Client: How does the starting design, an 89-residue minibinder, sit on VirB11, a type IV secretion protein from Hyphomicrobiales?

Target: MSQLHSQARLIRKLQEALGHTICAALDDPAVVEIICNPDGRLFIERLGHGVAPAGTMSALSAEIIIGSVAHALRSEADRDQPIISGELPIGGHRFEGLLPPVVVAPAFTVRRRASLLIAAEK

Starting binder: QYNPFGFSIRDYGFGNEYFRIAITLLRIYPYYKDKIKDNSEFIKLLKKIRKKGELREELMKLLEKLGNATSKEEFEKIIDEIFEVIKKN

Consultant: Its first helix lays F19, I23, L26 and R27 across the target's strands. The preceding loop reaches target R41, F43 and V51, while the second helix meets the loops around target P82 and V102. Every structure and outcome here comes from computation rather than experiment.

Client: Take I23A/R27Q. Binder I23 packs against target E96, L98 and T109. R27 forms a salt bridge with target E33 and a hydrogen bond with T109, near the like-charged R111.

Consultant: That is a large predicted loss, with no reliable pose. Losing hydrophobic bulk, charge pairing or both could be responsible.

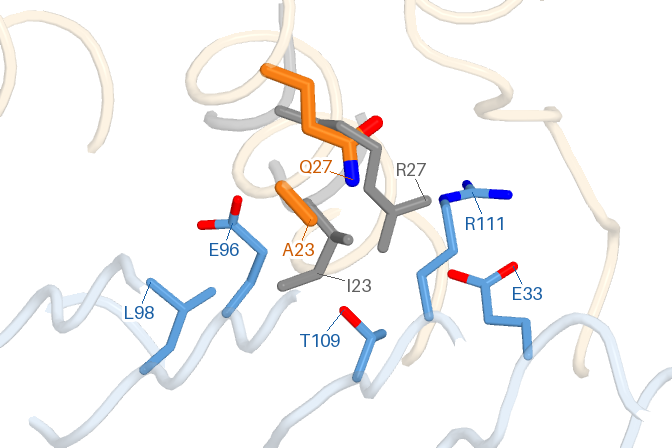
I23A/R27Q beside target E33, E96, L98, T109 and R111, with old side chains gray, new ones orange and target residues blue. Only one of the repeated predictions is pictured each time, with dashes for its possible hydrogen bonds; the text goes by what most predictions agree on, which may be fewer bonds.

Client: What about K72E, on the fourth helix, with no steady target contact?

Consultant: Predicted binding is essentially unchanged. The glutamate also stays unengaged, although binder F14 picks up target V51. The start remains the running best.

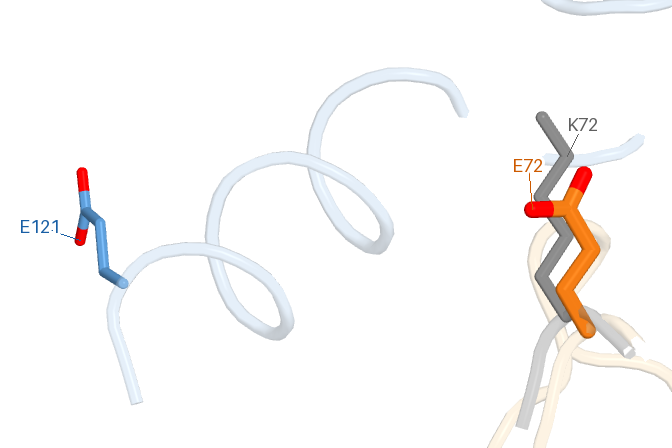
K72E with target E121.

Client: And F19Q/E76D? Binder F19 rests on target N37, P38, L98 and A107 through T109; E76 has no regular partner.

Consultant: The pair is predicted to impair binding severely, leaving the placement uncertain. A polar amide probably suits that largely hydrophobic patch poorly, though F19Q is not isolated.

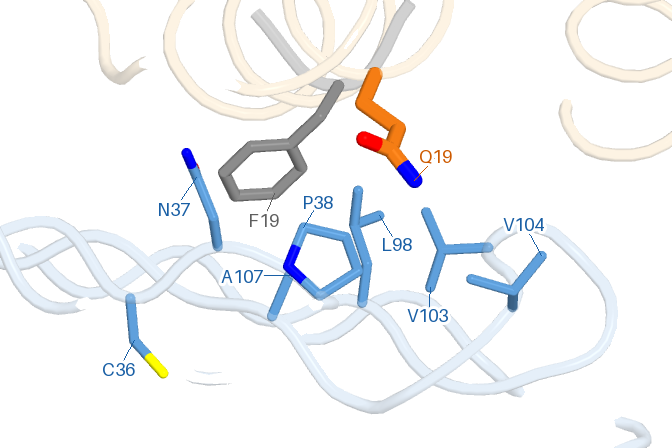
F19Q amid target P38, L98 and A107.

Client: In G6K/Y31G, binder G6 hydrogen-bonds through its backbone to target R111, while Y31 lacks a lasting contact.

Consultant: This is expected to be a much weaker binder, without a dependable pose. Lysine might repel target R111, or glycine might loosen the first helix.

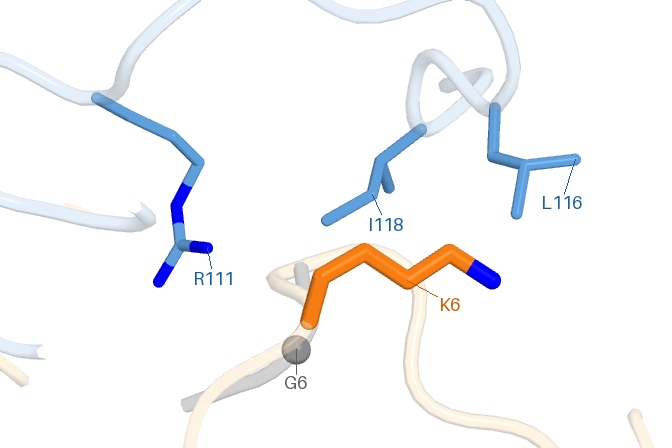
G6K, overlaid on the earlier pose, near target R111, L116 and I118.

Client: How about F14Y/Y18H? Binder F14 touches target R41 and F43, with a backbone hydrogen bond to R41. Y18 leans on target V102 and bonds to its backbone.

Consultant: The prediction hardly moves, so neither swap stays. Y14 shifts to target N37 and V51, while H18 keeps the hydrogen bond and packs against target V103. The changes may offset each other.

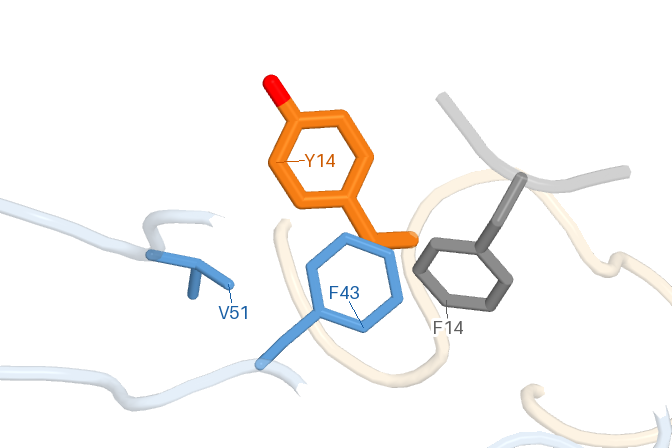
F14Y by target F43 and V51, with the old binder overlaid on the new pose.

Client: Next is F5L/L26A. Binder F5 has no consistent contact; L26 lies against target I83 and E96.

Consultant: It is predicted to bind worse, and its position becomes unclear. Alanine plausibly leaves a gap over target I83, but F5L may contribute.

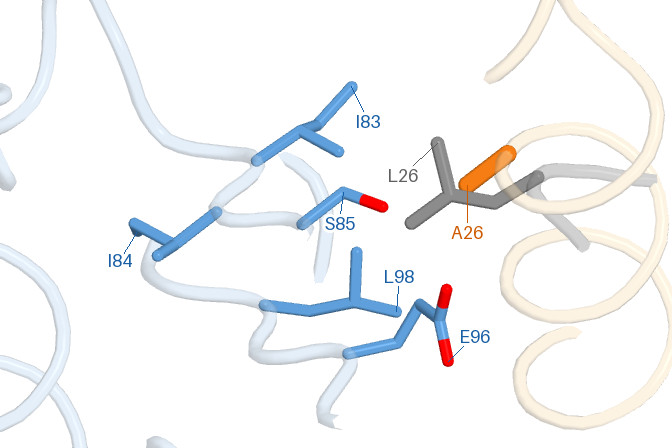
L26A facing target I83, S85 and E96.

Client: What does R27K do to the arginine's links with target E33 and T109?

Consultant: It is predicted to destabilize the complex. Lysine keeps the salt bridge and touches target E96, but loses the hydrogen bond to T109. Charge alone seems insufficient; arginine's broader head can serve both partners.

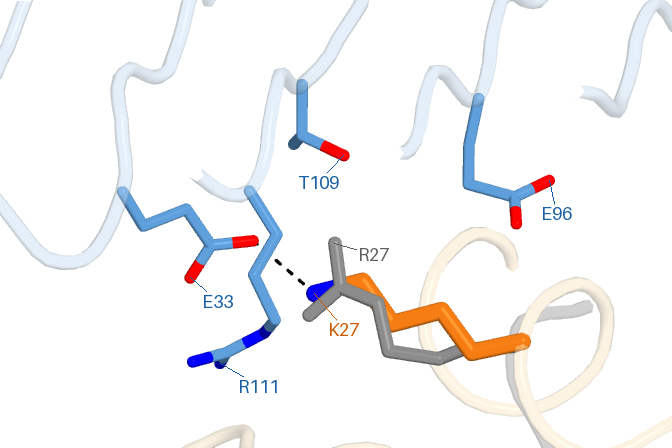
R27K among target E33, E96, T109 and R111.

Client: And Y18A, removing the tyrosine that meets target V102?

Consultant: A predicted gain, making this the running best. Alanine makes no steady contact and binder I43 leaves target V102, but binder R50 now packs against target V103 and V104. Removing the ring may let that loop settle against the second helix.

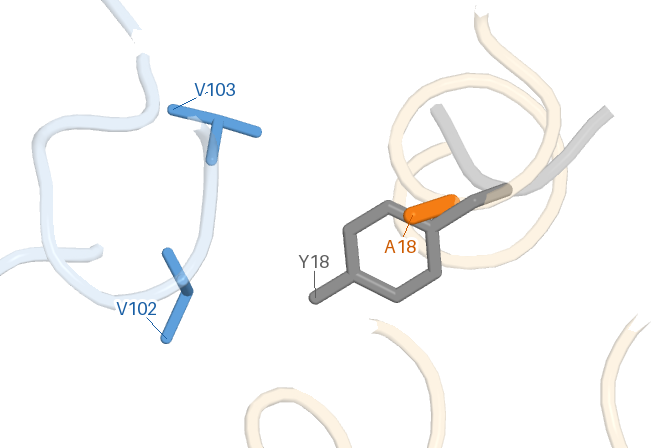
Y18A next to target V102 and V103.

Client: Then A22L/L26N. Binder A22 only grazes target L98, and L26 covers target I83 and E96.

Consultant: Predicted binding falls sharply, and no convincing pose emerges. Leucine may crowd a tight spot, while asparagine, like the earlier alanine, would cover target I83 poorly.

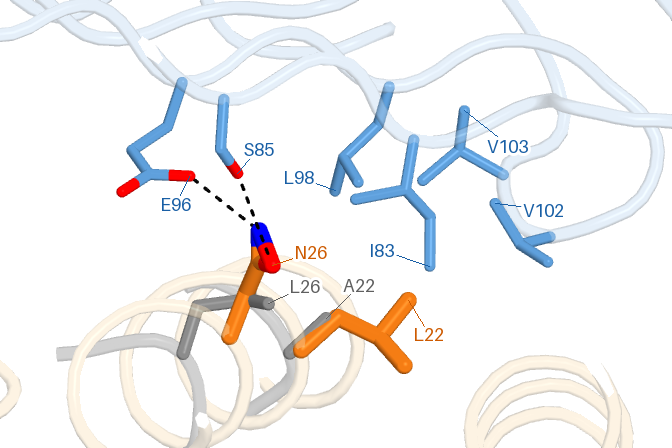
A22L/L26N near target I83, E96 and L98.

Client: What of K47L, where the binder's lysine touches target P101?

Consultant: It is expected to be a weaker binder. Leucine keeps target P101 and adds V102, so the contacts don't explain the loss.

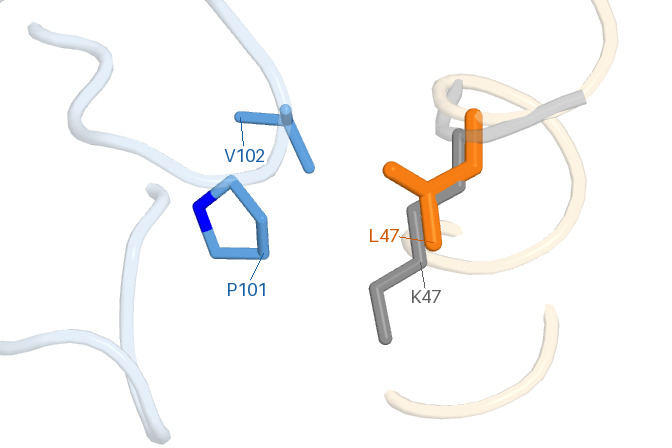
K47L alongside target P101 and V102.

Client: Consider I43V/R50Q. Binder I43 sits on target P82 and I83. R50 hydrogen-bonds to the backbone of target P101 and lies along V103 and V104.

Consultant: Together they are predicted to destabilize the complex greatly, leaving no trustworthy pose. Both side chains shorten, so either might fall short of its partners.

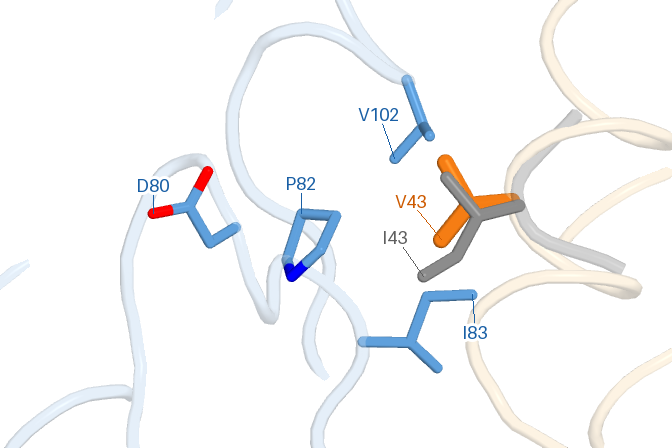
I43V near target P82, I83 and V102.

Client: And F19I/I23Y? Binder F19 now contacts target I35, P38, L98 and A107, and I23 contacts target L98 and T109.

Consultant: The variant is predicted to bind far worse, with its placement unresolved. Shape probably matters here: isoleucine cannot reproduce a flat ring, and tyrosine may be too bulky.

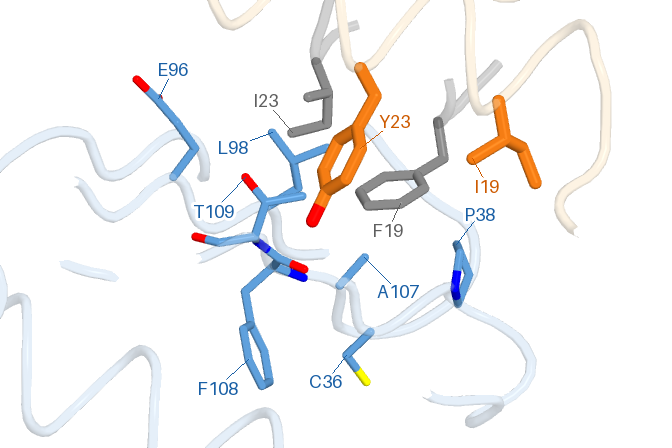
F19I/I23Y against target P38, L98, A107 and T109.

Client: In the binder's loop, what about G15V/N16D? G15 has no stable contact, and N16 touches target P38.

Consultant: The pair is predicted to improve binding and joins the running best. V15 reaches target F43, while D16 keeps P38 and adds a backbone hydrogen bond to target N37. Binder R27 also packs against target R111. Either swap could be seating the loop better.

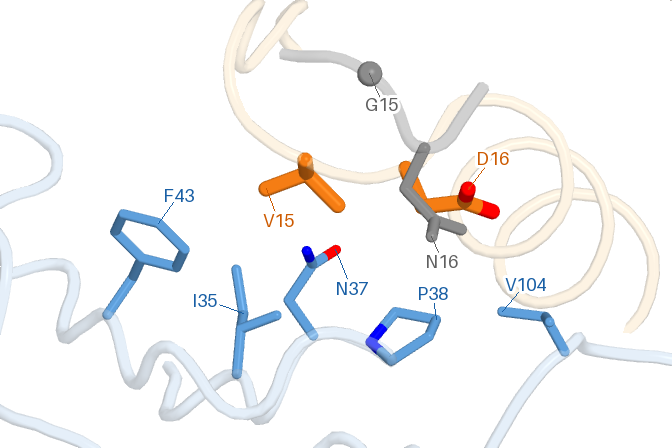
G15V/N16D by target N37, P38 and F43.

Client: E58K changes a third-helix residue with no steady hold on the target. How does it fare?

Consultant: It brings a large predicted loss. Lysine makes no lasting contact either, yet binder F14 loses its bond to target R41, F19 leaves target I35, and R27 stops packing on target R111. The effect seems indirect, perhaps through altered charge balance within the binder.

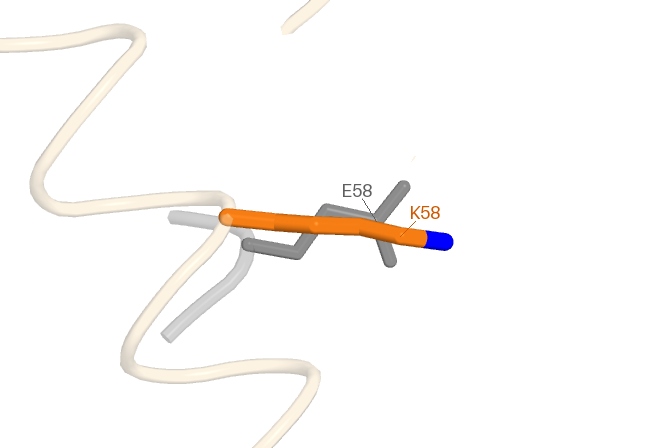
E58K, with the old binder overlaid on the new pose and no target residue close enough to draw.

Client: What about V15I/R27A? Binder V15 touches target F43, and R27 engages target E33, T109 and R111.

Consultant: This is expected to be a far weaker binder, with no credible pose. Losing arginine's polar links fits the earlier steps, though V15I may share responsibility.

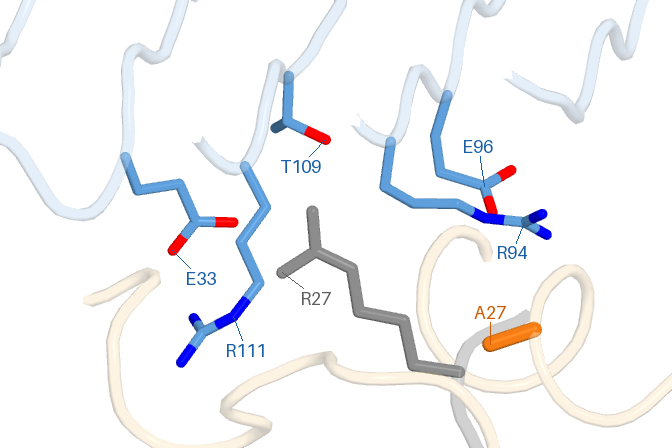
R27A opposite target E33, T109 and R111.

Client: And Y12K/K47I? Binder Y12 packs against target I35 and V51 and hydrogen-bonds to E45; K47 touches target P101.

Consultant: It is predicted to bind better, so both swaps carry forward. K12 keeps only target V51, and I47 spans target P101 and V102. Binder F14 trades target R41 and F43 for I35 and T109, and the backbone bond to target N37 passes from binder D16 to G13. Leucine at 47 makes the same contacts with a predicted loss, so the loop's rearrangement may matter more, though neither swap is isolated.

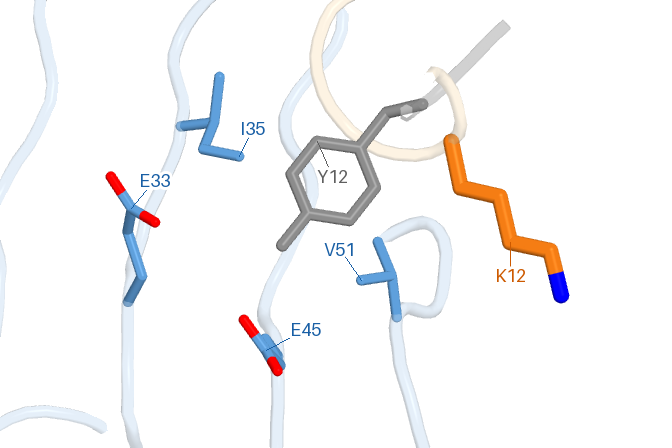
Y12K near target I35, E45 and V51.

Client: How does R50M fare, given the arginine's contacts with target P101, V103 and V104?

Consultant: It is predicted to impair binding. Methionine touches only target V102 and cannot donate the hydrogen bond to P101's backbone, a likely cause.

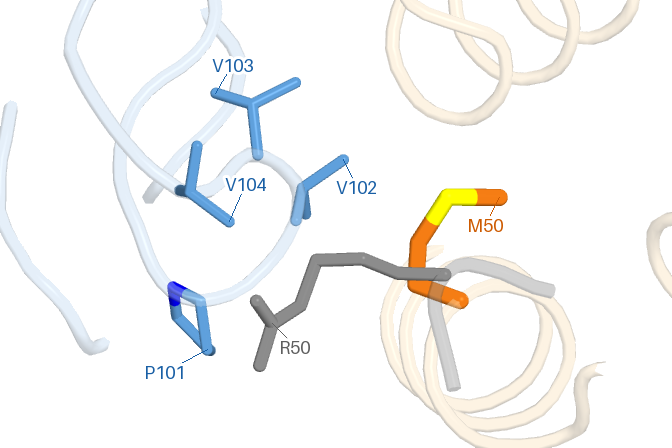
R50M along target P101 through V104.

Client: And P30D/N39K, where neither binder residue has a regular target partner?

Consultant: That is a predicted gain, and it becomes the running best. D30 just brushes target R94, and K39 makes no steady contact. Charge attraction or removing a helical proline might help, but the contacts explain little.

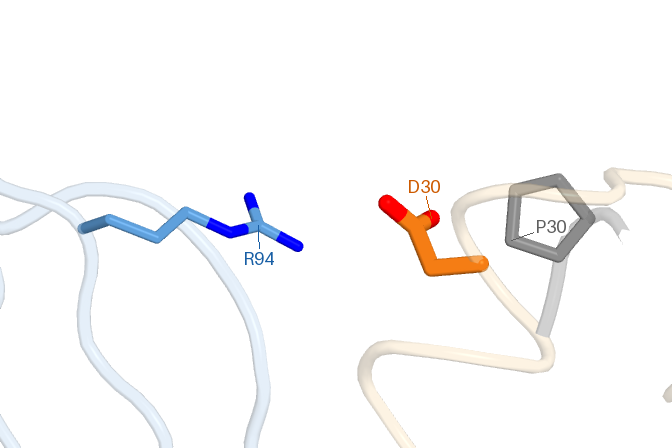
P30D near target R94, with the old binder overlaid on the new pose.

Client: Which design comes out best overall?

Consultant: That one, carrying Y12K/G15V/N16D/Y18A/P30D/N39K/K47I. It is expected to be a much stronger binder than the start, with a confidently modelled interface.

Final binder: QYNPFGFSIRDKGFVDEAFRIAITLLRIYDYYKDKIKDKSEFIKLLIKIRKKGELREELMKLLEKLGNATSKEEFEKIIDEIFEVIKKN

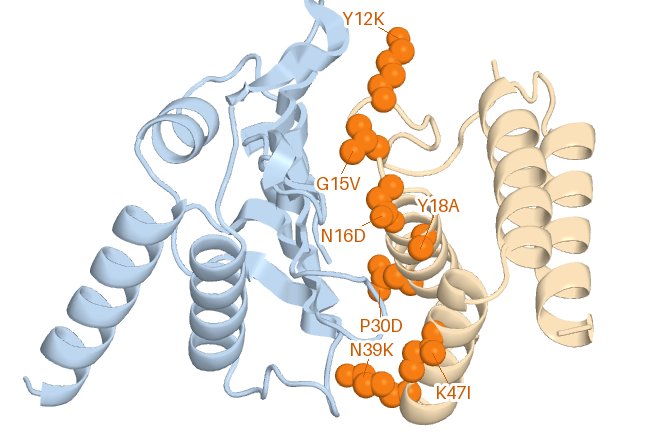
The whole final complex, with the target pale blue, the binder pale orange and side chains that differ from the start as orange spheres.

Client: So what does this target want from a binder?

Consultant: The predictions favor a hydrophobic core: binder F19 over target P38, L98 and A107, I23 over target L98 and T109, and L26, F42, I43 and L46 around target I83. The evidence for particular side chains there comes from paired swaps or contacts alone.

Single swaps support arginine at binder 27, for target E33 and T109, arginine at 50, for the backbone of target P101, and a small residue at 18. The favored binder loop places F14 on target I35, V15 on target F43, and its backbone against target N37.

The predictions argue against shrinking the core residues or making them polar, probably against added bulk at binder 22 and 23, and against leucine at 47. They also disfavor lysine at binder 58, even though that position lies away from the interface.